# Fitting a two-helix minibinder to a CHAD domain protein

A tyrosine sat in the middle of this helical site, with hydrophobic side chains beside it and charged ones farther out. The target was a CHAD domain-containing protein from Thermoprotei, and the binder was a 71-residue minibinder.

Target sequence: MPELSDVSTLFRDLENNVLRRDRISRRLRHLYQRASKDEDYTAIVEHVKSLRASRRALLRVLRELRKVELYGEYVDLVETIVGYVYAVGIHIEKELLAAVSEVLEKGRSTKEYVDEIRKVDMAELEELTRELESTLKAIKARAQS

Starting binder: SLEELREKFKAIYEFLQEQGEAFEAEKRRLEEAGAPPEAIRELRRKYSRIFDKELREESKVLEQIAEEEAR

A model of the two together, with the target as the first chain:
Amino acid sequence: MPELSDVSTLFRDLENNVLRRDRISRRLRHLYQRASKDEDYTAIVEHVKSLRASRRALLRVLRELRKVELYGEYVDLVETIVGYVYAVGIHIEKELLAAVSEVLEKGRSTKEYVDEIRKVDMAELEELTRELESTLKAIKARAQS
Amino acid sequence: SLEELREKFKAIYEFLQEQGEAFEAEKRRLEEAGAPPEAIRELRRKYSRIFDKELREESKVLEQIAEEEAR
């Protein structure tokens, strides 16, 4: 059968991914501000991995959204939510990862993850930034037509 | 309505964007002045309280949008 994702399903996926990403970010901020034991540093690493999975899921949703024509209220809703992630979410995550990296350098068993964050997570944030920008431009271009 | 919820979501996002720009400008000034890492950490703590409060409100509005769209 053809893979026709309806706009309502993709919109729900977008919302769920943004909500999950924000929840993980809040947990991670709480963790790094209070970290003092080795188990705290391990928990931080696990949440960085969860945030990475969330980012990759969001990338997939954005790519699917570009394949469909938005209609009705979805045009403005998607533009607003994607705009939020682009203008606010990206900067928040960059600062979060920088703060987390400083904390992980203190851990005996977690210092190796600092290089991984720089090489993987920061690069993926640049990719996400480009995908968000492309999605917004596509939505705005159609609205201008 | 979805439009009222979208407008509320956007108003919070615009405030967060303004705060993010203020944070980045202050951080850049400190970095150019050669400020120690402690100054950057203190700046992050200050803005973290603002971001945490408003991001929680954004999430609540997004949940309301999800509920209203599902009707």
């Amino acid at each position: 059968m053809p893979e026709l994702s309806d706009v309502s399903t993709l919109f729900r996926d977008l919302e769920n991914n943004v909500l999950r990403r924000d929840r993980i970010s809040r947990r991670l901020r709480h963790l790094y501000q209070r970290a003092s034991k080795d188990e705290d540093y391990t928990a931080i690493v696990e949440h960085v991995k969860s945030l990475r999975a969330s980012r990759r899921a969001l990338l997939r949703v954005l790519r699917e959204l570009r394949k469909v024509e938005l209609y009705g209220e979805y045009v403005d809703l998607v533009e607003t939510i994607v705009g939020y992630v682009y203008a606010v979410g990206i900067h928040i995550e960059k600062e979060l990862l920088a703060a987390v990296s400083e904390v992980l350098e203190k851990g005996r068993s977690t210092k190796e993850y600092v290089d991984e964050i720089r090489k993987v997570d920061m690069a993926e944030l640049e990719e996400l930034t480009r995908e968000l920008e492309s999605t917004l431009k596509a939505i705005k271009a159609r609205a201008q037509s | 309505s979805l439009e009222e919820l979208r407008e509320k979501f956007k108003a919070i996002y615009e405030f967060l964007q303004e705060q993010g720009e203020a944070f980045e400008a202050e951080k850049r000034r400190l970095e150019e002045a050669g400020a120690p890492p402690e100054a950057i950490r203190e700046l992050r703590r200050k803005y973290s309280r603002i971001f945490d409060k408003e991001l929680r409100e954004e999430s609540k509005v997004l949940e309301q949008i999800a509920e209203e769209e599902a009707r």

That tyrosine, target Y84, initially touched binder F9 and Y13 on helix 1 and binder L55 and E58 on helix 2. All structures and effects of replacements were computed, not measured.

## Helix 2 and the target's arginines

The first mutant carried S48->G, and the predicted call was enhanced binding. On binder helix 2, the serine had only grazed target R29, Y32 and Q33, and the glycine grazed just R29. Some contacts elsewhere disappeared, so the contacts did not explain the gain. This became the best design so far.

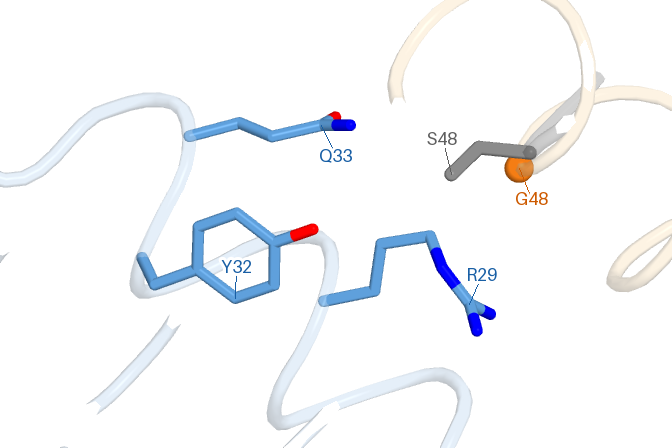
S48->G beside target R29, Y32 and Q33, with the old side chain gray, the new one orange and target residues blue. Only one of the repeated predictions is pictured each time, with dashes for its possible hydrogen bonds; the text goes by what most predictions agree on, which may be fewer bonds.

Given F9->M and L55->Q, the binder was predicted to bind worse, and both were dropped. Binder F9 had rested against target T80, I81 and Y84, whereas methionine found no stable partner. Binder Q55 left target I92 for D22 and a hydrogen bond to Y84, and the pose shifted. Losing the aromatic ring was a plausible cause, though it was not isolated.

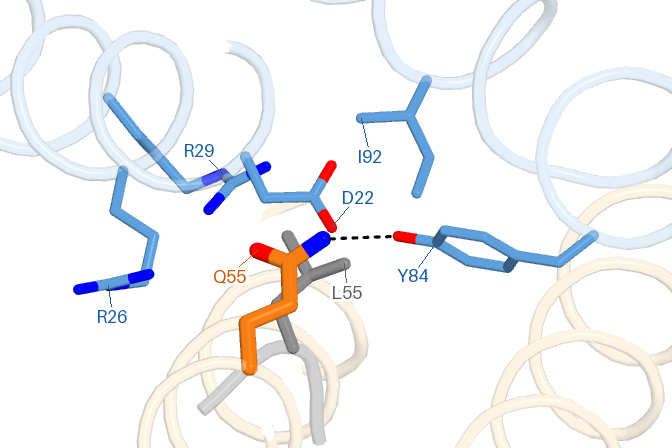
L55->Q among target D22, R26, R29, Y84 and I92.

With L55->K and E69->V, the complex was expected to form about as readily, and neither was kept. Binder K55 traded contact with target R26 and I92 for a salt bridge to D22. Near the end of helix 2, V69 still touched target Y74 but lost the glutamate's polar bonds and its contact with F11. Gains and losses may have cancelled.

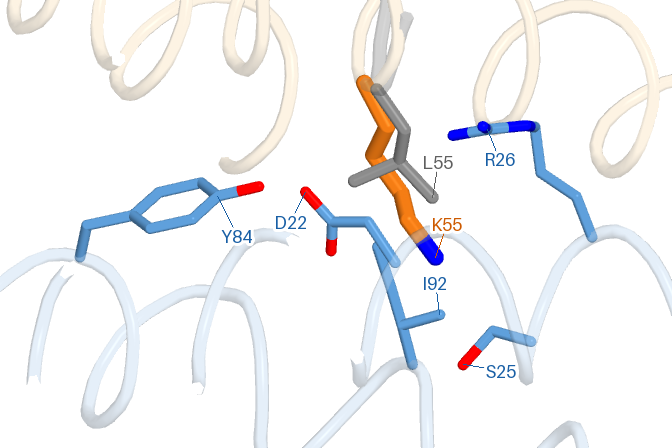
L55->K among target D22, S25, R26, Y84 and I92.

For predicted binding, Q17->S with F51->I was neutral, and the pair was set aside. Binder position 17 only skimmed the target either way. Binder I51 settled against target R29 and I92, where phenylalanine had merely brushed R29, but binder L55 lost I92, so the packing seemed just to have moved.

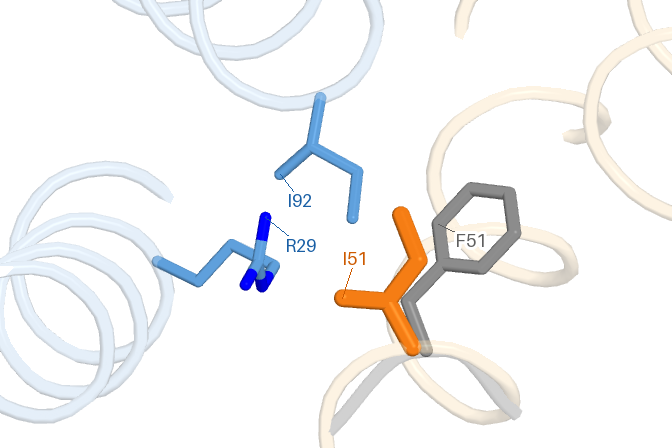
F51->I beside target R29 and I92.

## The helix ends and the central tyrosine

Together, L2->F, F9->L, L55->I and I65->V were expected to weaken the complex, and none was retained. Binder F2 kept target E73 and L77, I55 exchanged target I92 for D22, and V65 added target E15 to F11. Binder L9, however, hardly reached target T80 and lost I81 and Y84. That again suggested a need for the ring at position 9, without proving it.

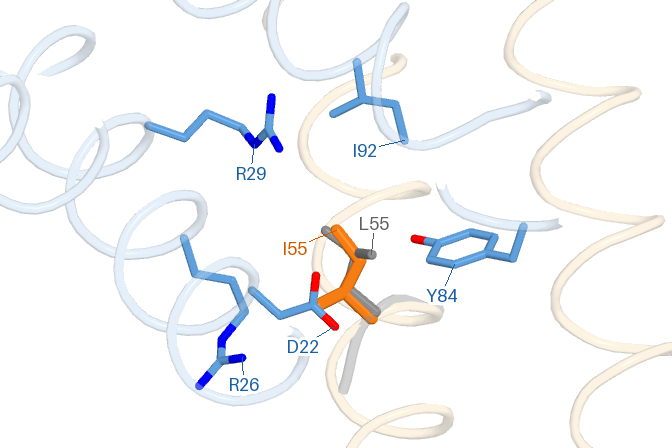
L55->I among target D22, R26, R29, Y84 and I92.

As a result of L2->Y alone, a great deal of predicted affinity was lost, so leucine stayed. At the start of helix 1, both side chains touched target E73 and L77. Binder E69 swapped its salt bridge with target R12 for a hydrogen bond to S8. A bulky ring may have disturbed the neighbouring helix ends, but the contacts did not account for so large a drop.

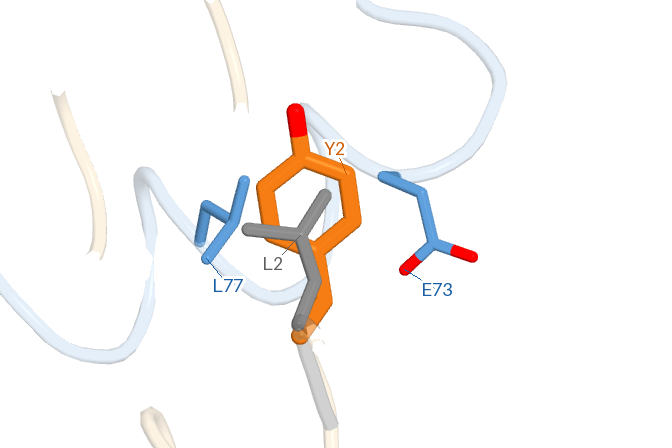
L2->Y beside target E73 and L77.

The next mutant combined E42->R, R44->Y, E58->M and S59->G, and the predicted call was reduced binding. The binder took a different pose: Y44 lay against target V88, H91 and I92, and M58 met target L77 instead of Y84. Binder positions 42 and 59 made little or no contact before or after. Losing binder R44's salt bridges to target E95 and E102 may have let the helix move, although glycine could also have loosened it. All four were discarded.

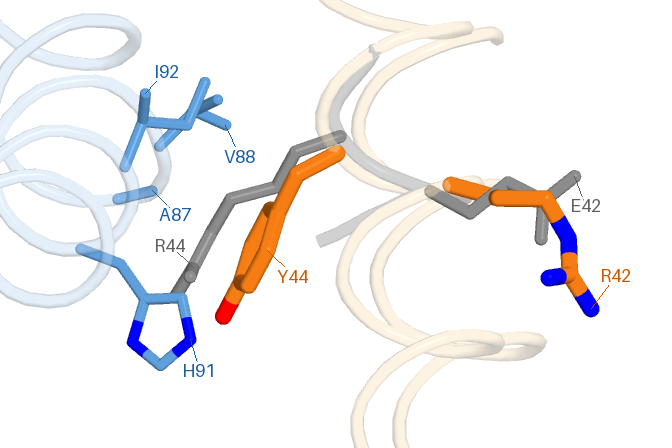
R44->Y and E42->R with target A87, V88, H91 and I92, the old binder laid onto the new pose.

Given E58->L and E69->L, the binder was predicted to bind better, and this became the best design so far. Binder L58 kept the contact with target Y84, now without a charge beside the ring. Binder L69 gave up a salt bridge to target R12 and a hydrogen bond to Y74, but nestled among F11, Y74 and, newly, L77. Both spots plausibly suited a nonpolar side chain, though their contributions could not be separated.

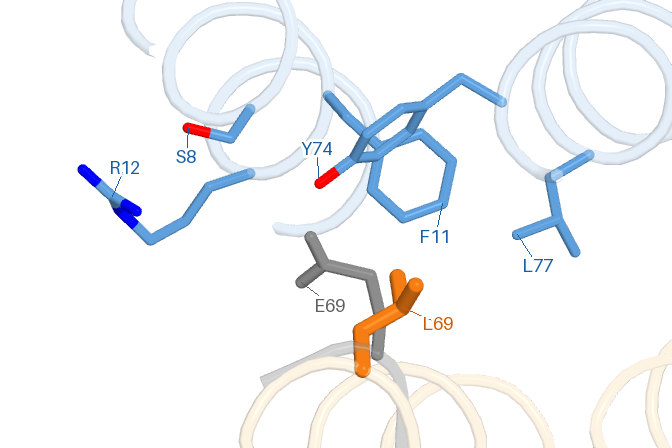
E69->L among target S8, F11, R12, Y74 and L77.

## Along both helices, around target D22 and R26

After R41->D and G48->S, the complex was expected to form as readily as before, so R41 and G48 stayed. Binder position 41 exchanged one like-charged neighbour, target K106, for another, E102. The restored serine hydrogen-bonded to target Q33, while binder D52 and L55 lost some packing. Glycine's earlier advantage may therefore have depended on context.

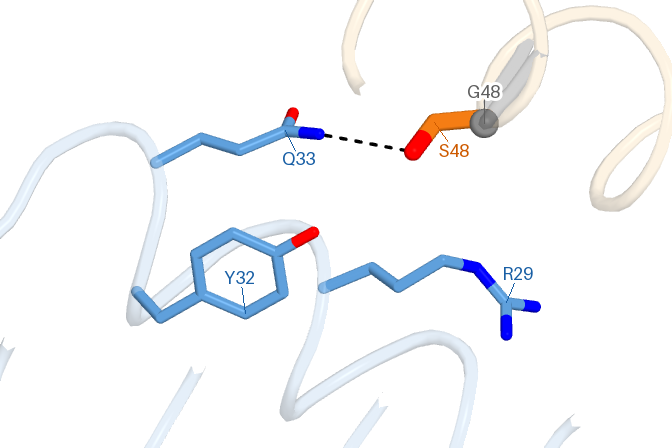
G48->S beside target R29, Y32 and Q33.

As far as modelled binding went, K10->I, Y13->S, L55->T and S59->N were beneficial, and all entered the best design so far. On helix 1, I10 leaned on target T80, which lysine had scarcely reached, and S13 kept target Y84 but lost G83. On helix 2, T55 stayed against target D22 and hydrogen-bonded to R26. Binder N59 turned serine's glancing contacts into packing with target L19 and D22 and hydrogen bonds to D22 and R26. Neutral polar groups seemed well matched to this pair of opposite charges, but no single replacement could be credited.

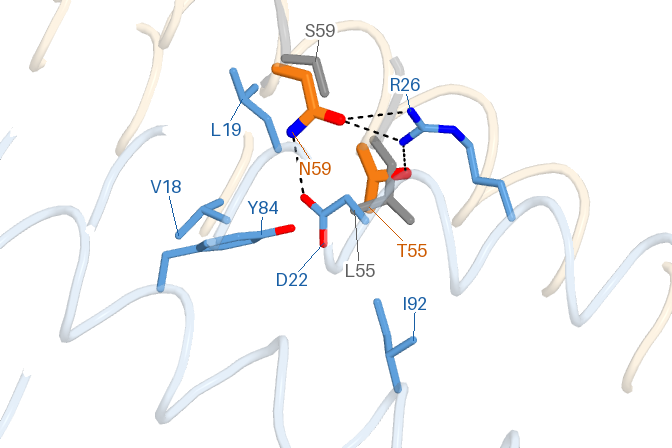
L55->T and S59->N among target V18, L19, D22, R26, Y84 and I92.

I10->V, K27->R, F51->Y and R56->I were expected to leave the complex unchanged, and were not adopted. Binder V10 drew back from target T80, and R27 lost lysine's salt bridge to target E95. Perhaps in compensation, binder Y51 added a hydrogen bond to target H91, and I56 touched target R26 without arginine's like charge.

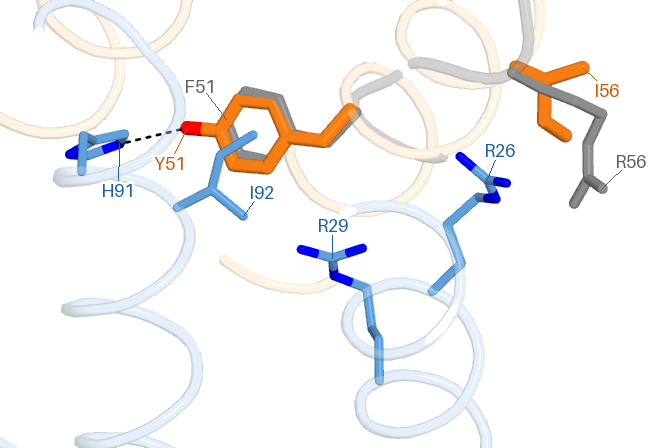
F51->Y and R56->I with target R26, R29, H91 and I92.

With F23->L and L58->V, predicted affinity was neither gained nor lost, and neither was carried forward. Binder L23 still met target E95 and V58 still met target Y84, so smaller hydrophobic side chains apparently sufficed.

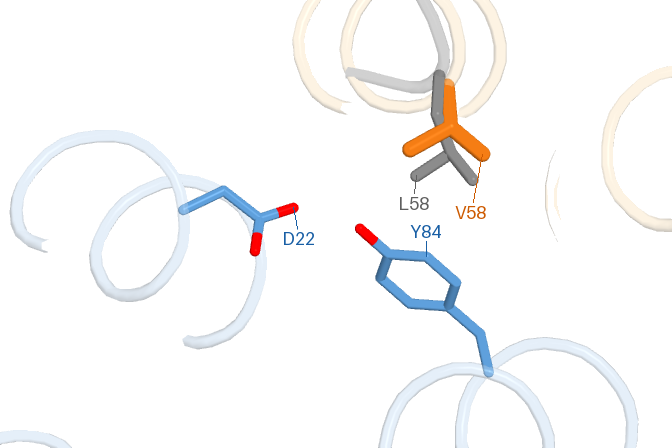
L58->V beside target D22 and Y84.

For R44->L with D52->W, the predicted call was sharply reduced binding, and both were rejected. Binder L44 touched target E95 but could not bridge to it or to E102. Binder W52 spread across target S25, R26, R29, I92 and L96 at the cost of aspartate's salt bridge to R29. Farther off, binder R6 lost its hydrogen bond to target T80. Broader packing apparently could not replace the charge pairs.

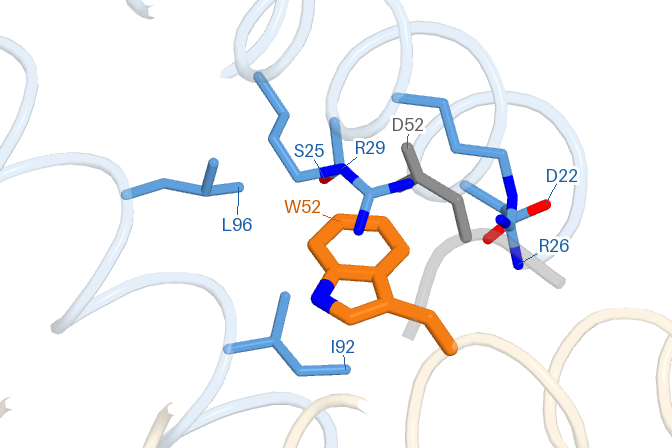
D52->W among target D22, S25, R26, R29, I92 and L96.

Given L58->V and N59->D, the binder was predicted to bind no differently, so the best design so far stood. Valine again preserved the contact with target Y84. Binder D59 replaced asparagine's hydrogen bonds with a salt bridge to target R26, but placed its charge near target D22, which probably offset the attraction.

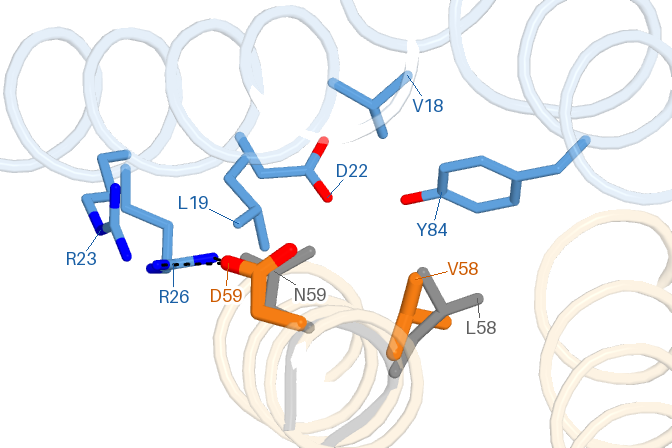
N59->D and L58->V with target V18, L19, D22, R23, R26 and Y84.

## The edge from target H91 to K106

After Q17->K, F23->H, E24->W and R45->Q, the complex was expected to form about as readily, and none was kept. Binder K17 still touched target A87, and Q45 remained at the fringe of target Q33. Binder H23 gained a hydrogen bond to target H91, while W24 reached target K94 and replaced a like-charge approach to E95 with a hydrogen bond. The contacts did not explain why this brought no gain.

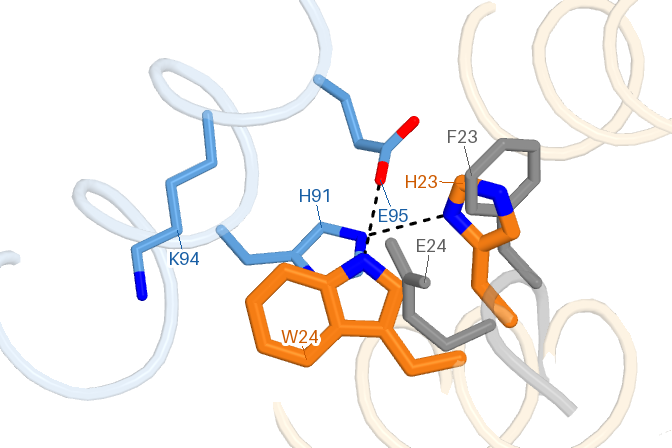
E24->W and F23->H beside target H91, K94 and E95.

For predicted binding, R41->Y was neutral, and arginine stayed. The binder's tyrosine removed a positive charge near target K106 and hydrogen-bonded to the backbone of target Q33, while binder Q17 lost target A87. Position 41 seemed to matter little.

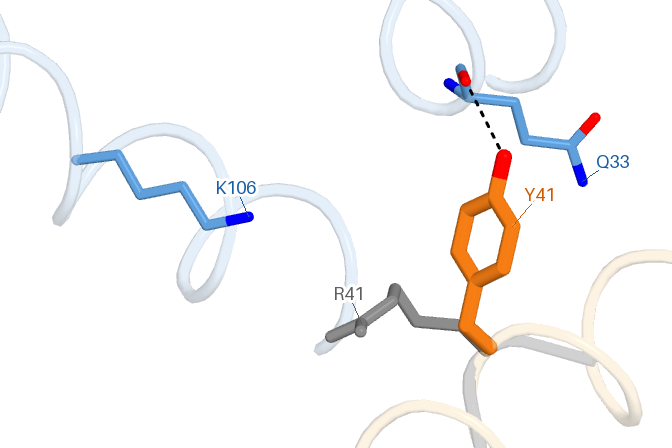
R41->Y with target Q33 and K106.

## What the predictions favored

The best design overall carried K10->I, Y13->S, S48->G, L55->T, E58->L, S59->N and E69->L. It was predicted to bind far better than the start, with a confidently modelled interface.

Final binder: SLEELREKFIAISEFLQEQGEAFEAEKRRLEEAGAPPEAIRELRRKYGRIFDKETRELNKVLEQIAEELAR

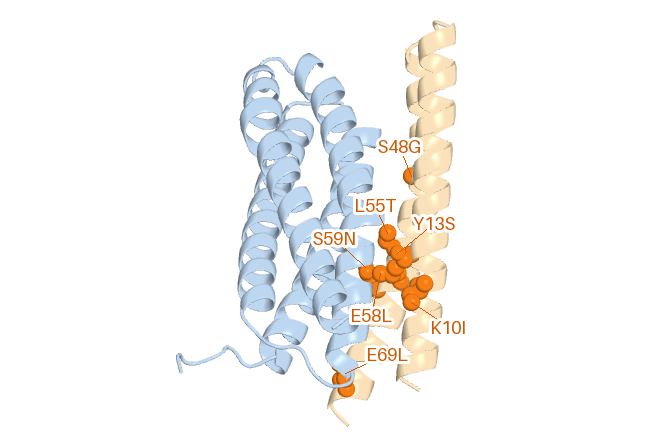
The whole final complex, with the target pale blue, the binder pale orange and side chains that differ from the start as orange spheres.

The predictions favored a hydrophobic strip on the binder: F9 against target T80, I81 and Y84, I10 beside T80, leucine or valine at 58 against Y84, and L69 against F11 and L77. Binder L62 lay in the same strip but was never varied. Across the target's charged surface they favored polar partners, with binder T55 and N59 facing target D22 and R26, binder D52 paired with target R29, and binder R44 bridging target E95 and E102. Most of these preferences were inferred from combined replacements. Glycine at binder position 48 helped on its own, for unclear reasons.

The predictions argued against tyrosine at binder position 2, and against mutants that removed the F9 ring or traded the R44 and D52 salt bridges for hydrophobic bulk. Extra hydrogen bonds from binder positions 23, 24 and 41 brought no predicted benefit.